Biochemist: What surface does the binder cover on this target, the DUF3253 domain-containing protein from Flavobacteriales?

The target sequence is: MSKNVEEQIKDLHLQFAEERGLDKTYCPSEVARKFAPDIWRDKMDLVREVADNLVTSGQLIALQKGVKIVKKPSEARGPIRLQKKRSKSN

The starting minibinder, 89 residues long, is: SLLKIILKKLKELARLLGKYGFDWFEEETNESIKFIEKKPIPKFIYNFIEDMKDSMKFEDKDLGGSKSVKEIIKLLKELKKEAKEFKNQ

Structural biologist: It covers a patch of helices, loops and a little strand, rich in lysine and arginine, mainly using its own second and third helices. The structures and shifts in binding described here are computed predictions, not measurements.

Biochemist: With the starting design as the baseline, what does D62L do?

Structural biologist: The binder's Asp62, in helix 3, forms a salt bridge with target Lys34. The change ranks better and becomes the baseline. Leucine rests against target Arg33, while binder Phe25 and Phe58 gain contacts with target Arg33 and Lys34, respectively. The long carbon stems of those basic residues probably suit a nonpolar neighbour.

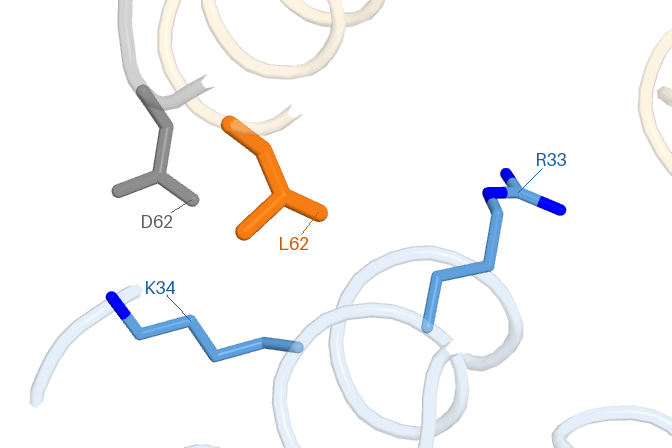
D62L beside target Arg33 and Lys34, with the old side chain gray, the new one orange and target residues blue. The close-ups each come from a single predicted structure, whose polar contacts are dashed; a bond that most other predictions lack is treated as absent in the text.

Biochemist: What about S55R, in the same helix?

Structural biologist: Binder Ser55 hydrogen-bonds to target Glu30 and Arg81 and sits against Glu30. Arginine scores far below the baseline, so serine stays. No reliable bound arrangement emerges, perhaps because a long cation cannot fit where a small hydroxyl links two charged groups.

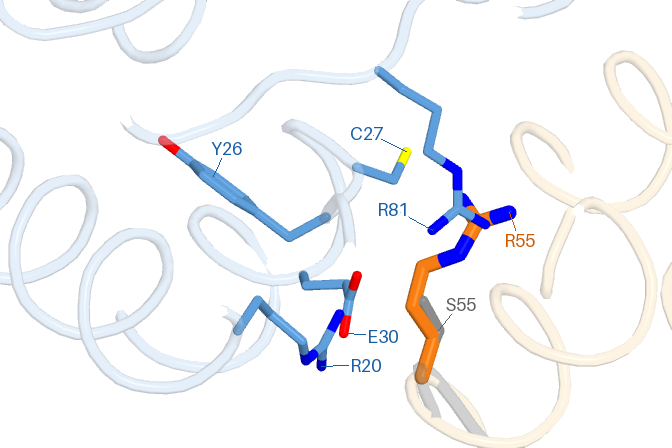
S55R laid onto the baseline's pose, with target Cys27, Glu30 and Arg81.

Biochemist: And D23N, in helix 2?

Structural biologist: The binder's Asp23 makes a salt bridge with target Arg41. This trial ranks worse and is set aside. Asparagine only grazes Arg41, and binder Phe25 loses its contact with target Arg33. The amide is about the same size as the acid, so the missing charge is the likely cost.

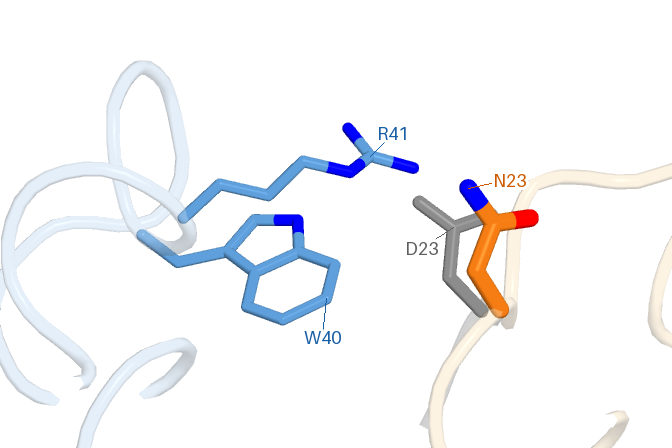
D23N with target Trp40 and Arg41.

Biochemist: How does D51W fare?

Structural biologist: Asp51, in the binder's third helix, lies against target Thr25 and hydrogen-bonds to both its backbone and its side chain. Tryptophan ranks far worse and is dropped. The binder can no longer be placed with confidence; a bulky indole presumably cannot reproduce that close polar fit.

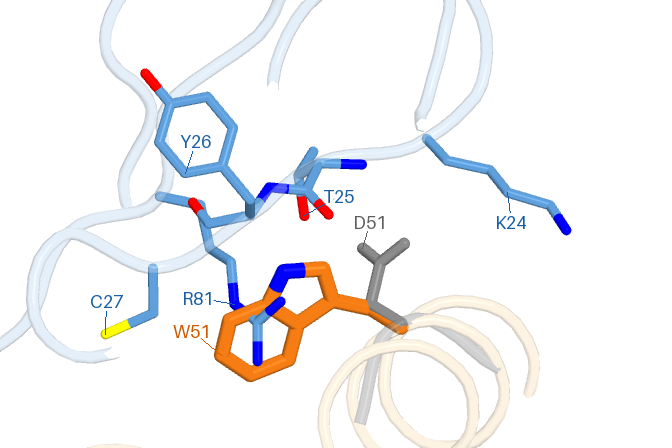
D51W laid onto the baseline's pose, with target Lys24, Thr25 and Arg81.

Biochemist: What happens with F25S?

Structural biologist: From helix 2, binder Phe25 lies across target Cys27, Glu30 and Arg33. Serine scores below the baseline, so the ring is kept. The small side chain makes no lasting contact with the target, which suggests that the surface buried by phenylalanine is useful.

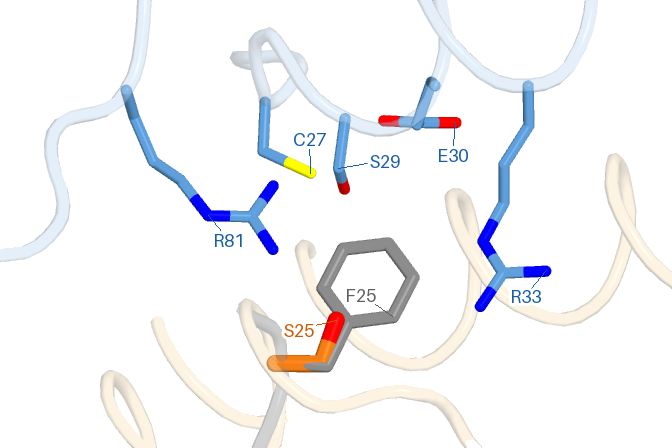
F25S with target Cys27, Glu30 and Arg33.

Biochemist: Returning to binder position 51, what about D51N?

Structural biologist: The baseline still has aspartate there, hydrogen-bonded to target Thr25. Asparagine ranks far better and is carried forward. It makes the same hydrogen bonds and packing, so the contacts do not explain the gain. One possibility is that a neutral amide costs less to remove from water than a charged carboxylate.

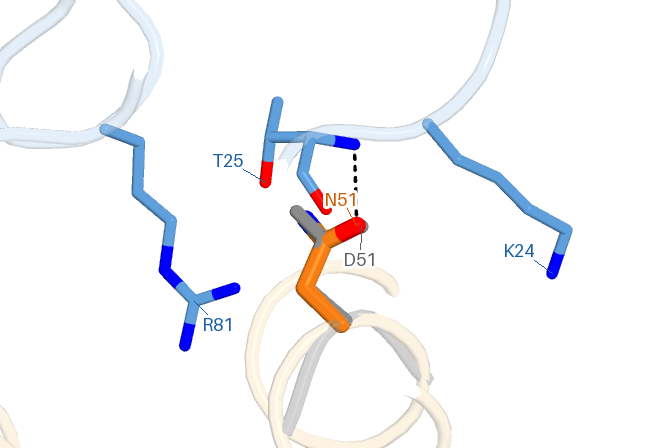
D51N with target Lys24, Thr25 and Arg81.

Biochemist: And next door, M52Q?

Structural biologist: Binder Met52 only brushes target Arg81. The change scores far below the baseline, and methionine remains. Glutamine brushes Arg81 too, leaving no explanation at the interface. Methionine may support the binder's own helix packing in a way that a polar amide cannot.

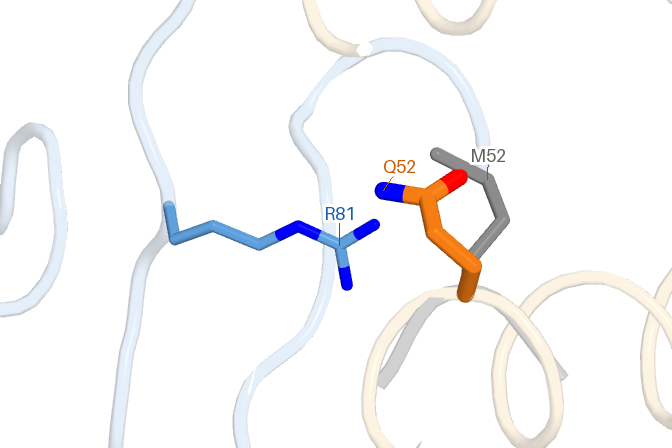
M52Q with target Arg81.

Biochemist: What does F35Y do?

Structural biologist: Phe35, in binder helix 2, leans on Lys65 in a target loop. Tyrosine ranks about level with the baseline and is not adopted. Its ring leans on the same lysine, so the extra hydroxyl seems to add little.

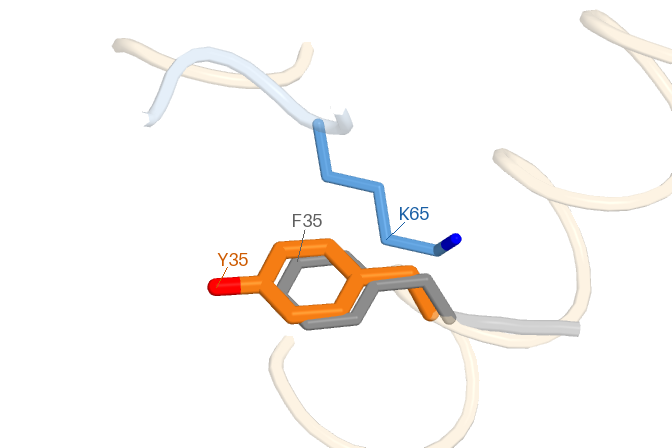
F35Y with target Lys65.

Biochemist: How does S55D compare?

Structural biologist: It replaces the binder serine that links target Glu30 and Arg81. The variant ranks far worse and is discarded. Its position on the target is uncertain. Aspartate could in principle pair with Arg81, but it would also bring extra bulk and a negative charge up against Glu30.

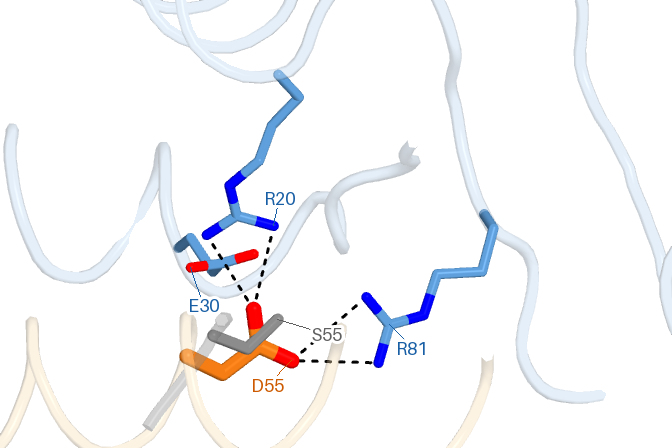
S55D with target Arg20, Glu30 and Arg81.

Biochemist: What about E28W, in helix 2?

Structural biologist: Binder Glu28 rests on target Pro79 and forms a salt bridge with target Arg81. Tryptophan scores far below the baseline, so glutamate stays. There is no dependable complex to inspect, but the indole cannot supply the charge pairing and may also crowd the site.

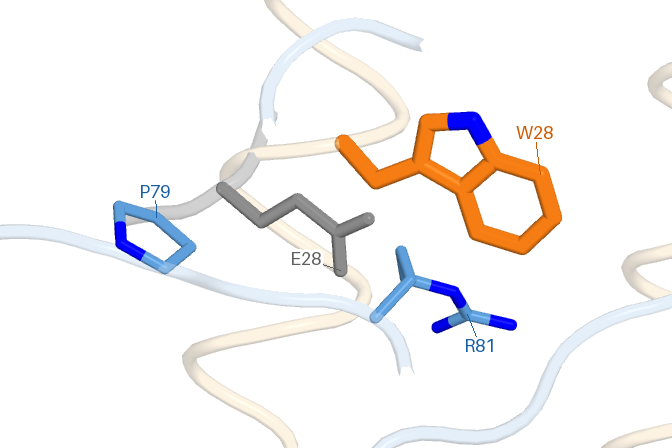
E28W with target Pro79 and Arg81.

Biochemist: And S55H?

Structural biologist: Again the starting point is binder Ser55, with its hydrogen bonds to target Glu30 and Arg81. Histidine ranks far worse and is rejected, with no trustworthy binding mode predicted. Basic, acidic and aromatic replacements have fared alike, which points to a tight space suited to a small hydroxyl.

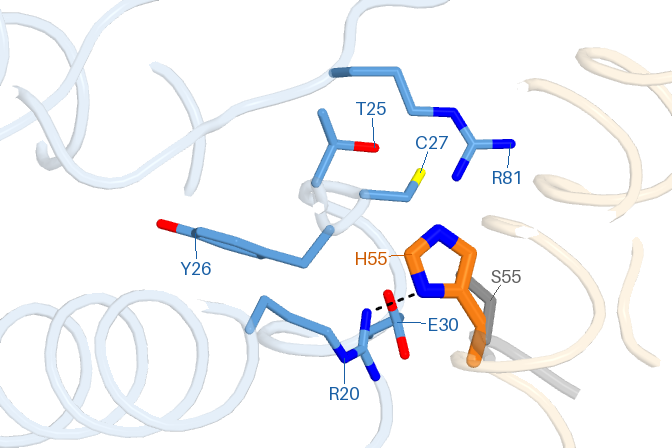
S55H with target Thr25, Cys27, Glu30 and Arg81.

Biochemist: What comes of E50D?

Structural biologist: Glu50, in binder helix 3, makes only glancing contact with target Lys24. Aspartate scores above the baseline and takes its place. It forms a salt bridge with Lys24, while binder Asp54 stops packing against that lysine. The shorter side chain probably holds the same charge in a more useful spot.

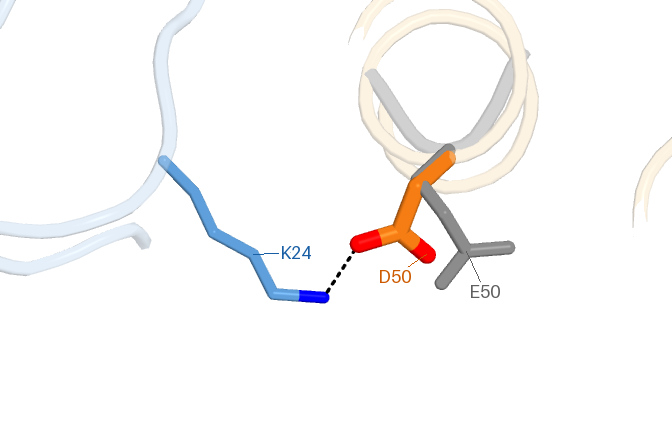
E50D with target Lys24.

Biochemist: How about E59K, further along that helix?

Structural biologist: Binder Glu59 lies against target Arg33 and forms a salt bridge with it, while sitting close to the like charge of target Glu30. Lysine ranks far worse and is not kept. The prediction settles on no convincing placement. Repulsion from Arg33 plausibly outweighs any attraction to Glu30.

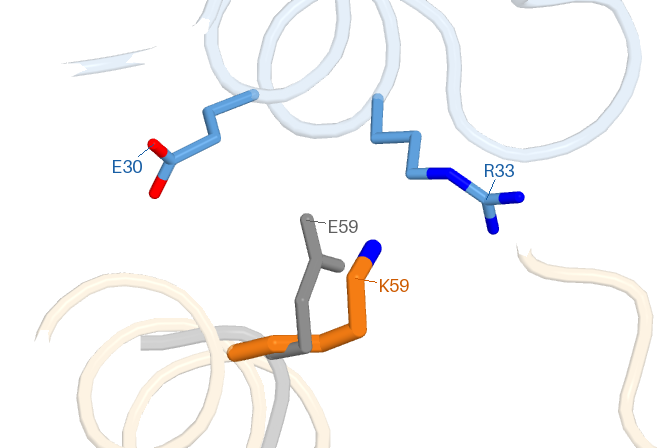
E59K with target Glu30 and Arg33.

Biochemist: And E59I at the same position?

Structural biologist: That replaces the same glutamate, between target Arg33 and Glu30. Isoleucine ranks better and joins the baseline. It keeps the packing against Arg33 without the salt bridge. Binder Phe44 gains contact with target Gly66, and binder Asn51 gains packing on target Thr25, although binder Phe25 loses contact with Glu30 and Arg33. A nonpolar residue probably works because it covers the arginine's stem while repelling neither charge.

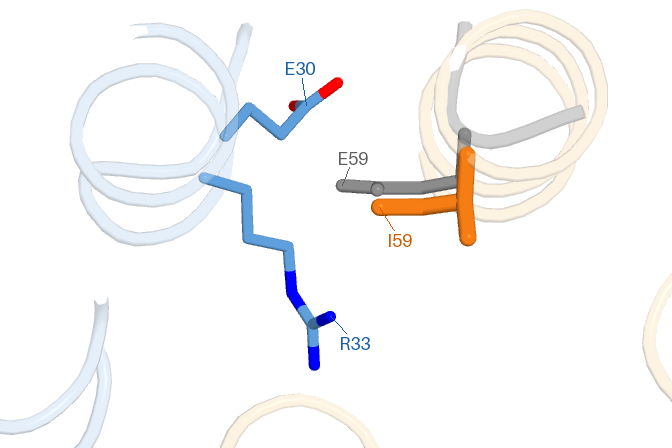
E59I with target Glu30 and Arg33.

Biochemist: What happens when D23A, E27D and F58I come together?

Structural biologist: Beforehand, binder Asp23 pairs with target Arg41, and binder Glu27, also in helix 2, touches target Pro79. Binder Phe58, in helix 3, nestles against target Phe16, Glu30 and Lys34. The combination scores far below the baseline, and none of it is retained. Ala23 has no stable partner, Asp27 still touches Pro79, and Ile58 reaches only Phe16. Binder Phe44 also loses target Gly66. The lost salt bridge and reduced packing may both contribute, but this trial cannot apportion the blame.

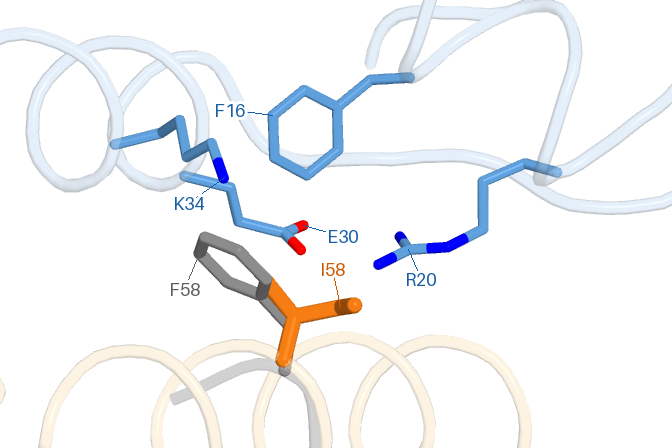
F58I with target Phe16, Glu30 and Lys34.

Biochemist: What does N51E do?

Structural biologist: Binder Asn51 hydrogen-bonds to the backbone and side chain of target Thr25. With glutamate the design ranks far worse, so asparagine stays. Glu51 keeps the side-chain bond and the packing but loses the backbone bond, and binder Phe44 parts from target Gly66. The extra length probably spoils the geometry, and it restores a charge that already seemed unfavorable with aspartate.

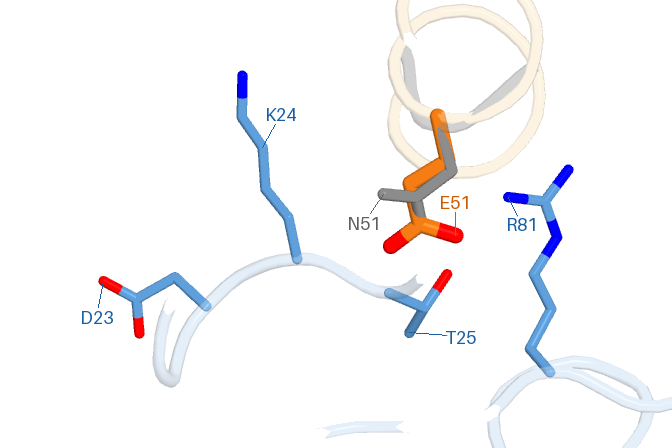
N51E with target Lys24, Thr25 and Arg81.

Biochemist: And F58K on its own?

Structural biologist: The binder's Phe58 ring contacts target Phe16, Glu30 and Lys34. Lysine scores below the baseline and is left out. It still touches Phe16 and adds a salt bridge to target Glu19, but gives up Glu30 and Lys34. The ion pair apparently does not repay the loss of broad aromatic packing.

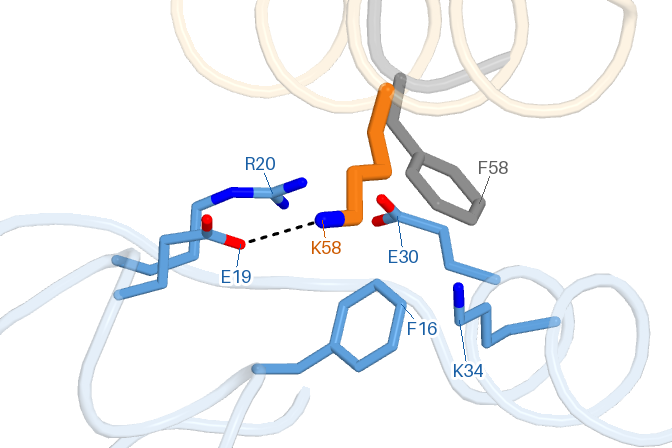
F58K with target Phe16, Glu19, Glu30 and Lys34.

Biochemist: What about W24D, E31Q and F35V together, all in helix 2?

Structural biologist: Binder Trp24 spreads over target Ser29, Trp40, Met44, Arg48 and Pro79. Binder Glu31 just reaches target Lys65, on which binder Phe35 rests. The trio ranks better, and all three changes are carried forward. Asp24 hydrogen-bonds to Ser29, forms a salt bridge with target Arg33 and still touches Trp40. Gln31 settles against Lys65 and Pro79, while Val35 keeps the Lys65 contact. The new polar bonds and glutamine packing may offset the smaller side chains, but no single change can be credited.

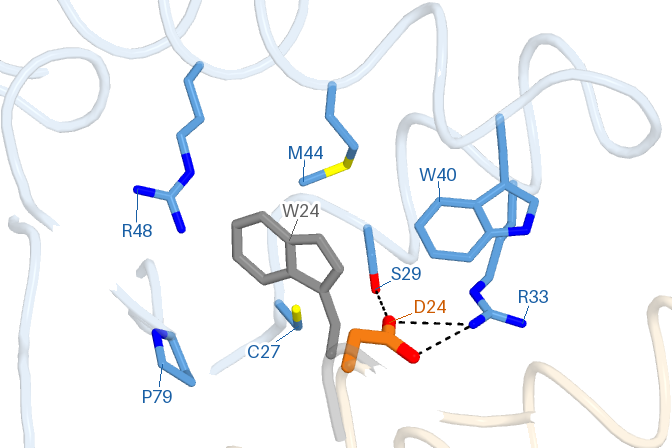
W24D with target Ser29, Arg33, Trp40, Met44, Arg48 and Pro79.

Biochemist: How does D24I compare with that?

Structural biologist: It replaces the binder aspartate that engages target Ser29, Arg33 and Trp40. The ranking is essentially unchanged, and the baseline keeps Asp24. Isoleucine sits against target Trp40 and Pro79, so nonpolar packing seems able to stand in for the polar bonds here.

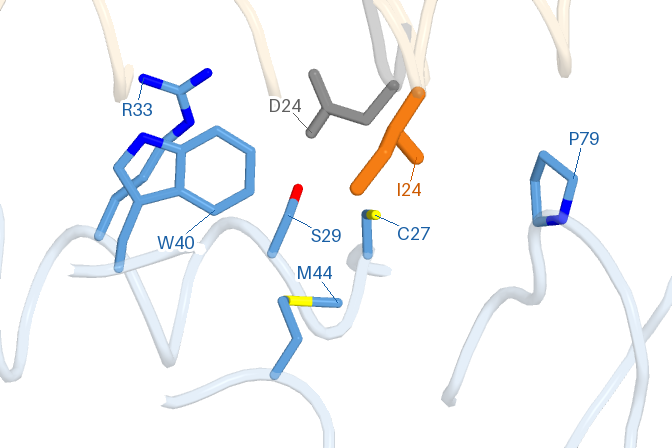
D24I with target Ser29, Arg33, Trp40 and Pro79.

Biochemist: Which design comes out best overall?

Structural biologist: The one carrying W24D, E31Q, F35V, E50D, D51N, E59I and D62L. It ranks far better than the start, and its interface is predicted with confidence.

Its sequence is: SLLKIILKKLKELARLLGKYGFDDFEEETNQSIKVIEKKPIPKFIYNFIDNMKDSMKFIDKLLGGSKSVKEIIKLLKELKKEAKEFKNQ

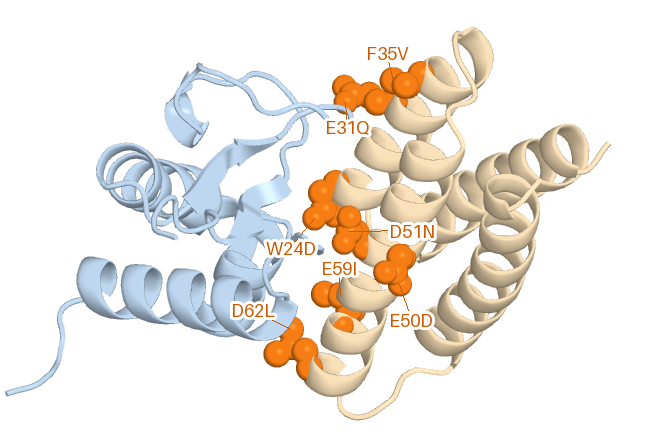
The whole final complex, with the target pale blue, the binder pale orange and side chains that differ from the start as orange spheres.

Biochemist: So what does this target want from a binder?

Structural biologist: The predictions favor a closely fitted polar centre. On the binder, that means a small Ser55 between target Glu30 and Arg81, a neutral Asn51 bonded to the backbone and side chain of target Thr25, and Glu28 paired with target Arg81. Acidic side chains are also favored at binder positions 50 and 23, facing target Lys24 and Arg41, although the Arg41 bridge is not among the final design's predicted contacts.

Around that centre, they favor nonpolar cover: binder Phe25 over target Cys27 and Arg33, binder Phe58 against target Phe16, Glu30 and Lys34, and binder Ile59 and Leu62 along target Arg33. A basic surface need not be met with acid everywhere, since those last two both outrank residues that form salt bridges. Binder Met52 is worth keeping despite its slight contact, while positions 24 and 35 accept varied side chains.

For predicted binding, the things to avoid in the binder are a larger residue at 55, bulk or negative charge at 51, tryptophan in place of the acid at 28, positive charge at 59, and loss of the rings at 25 and 58.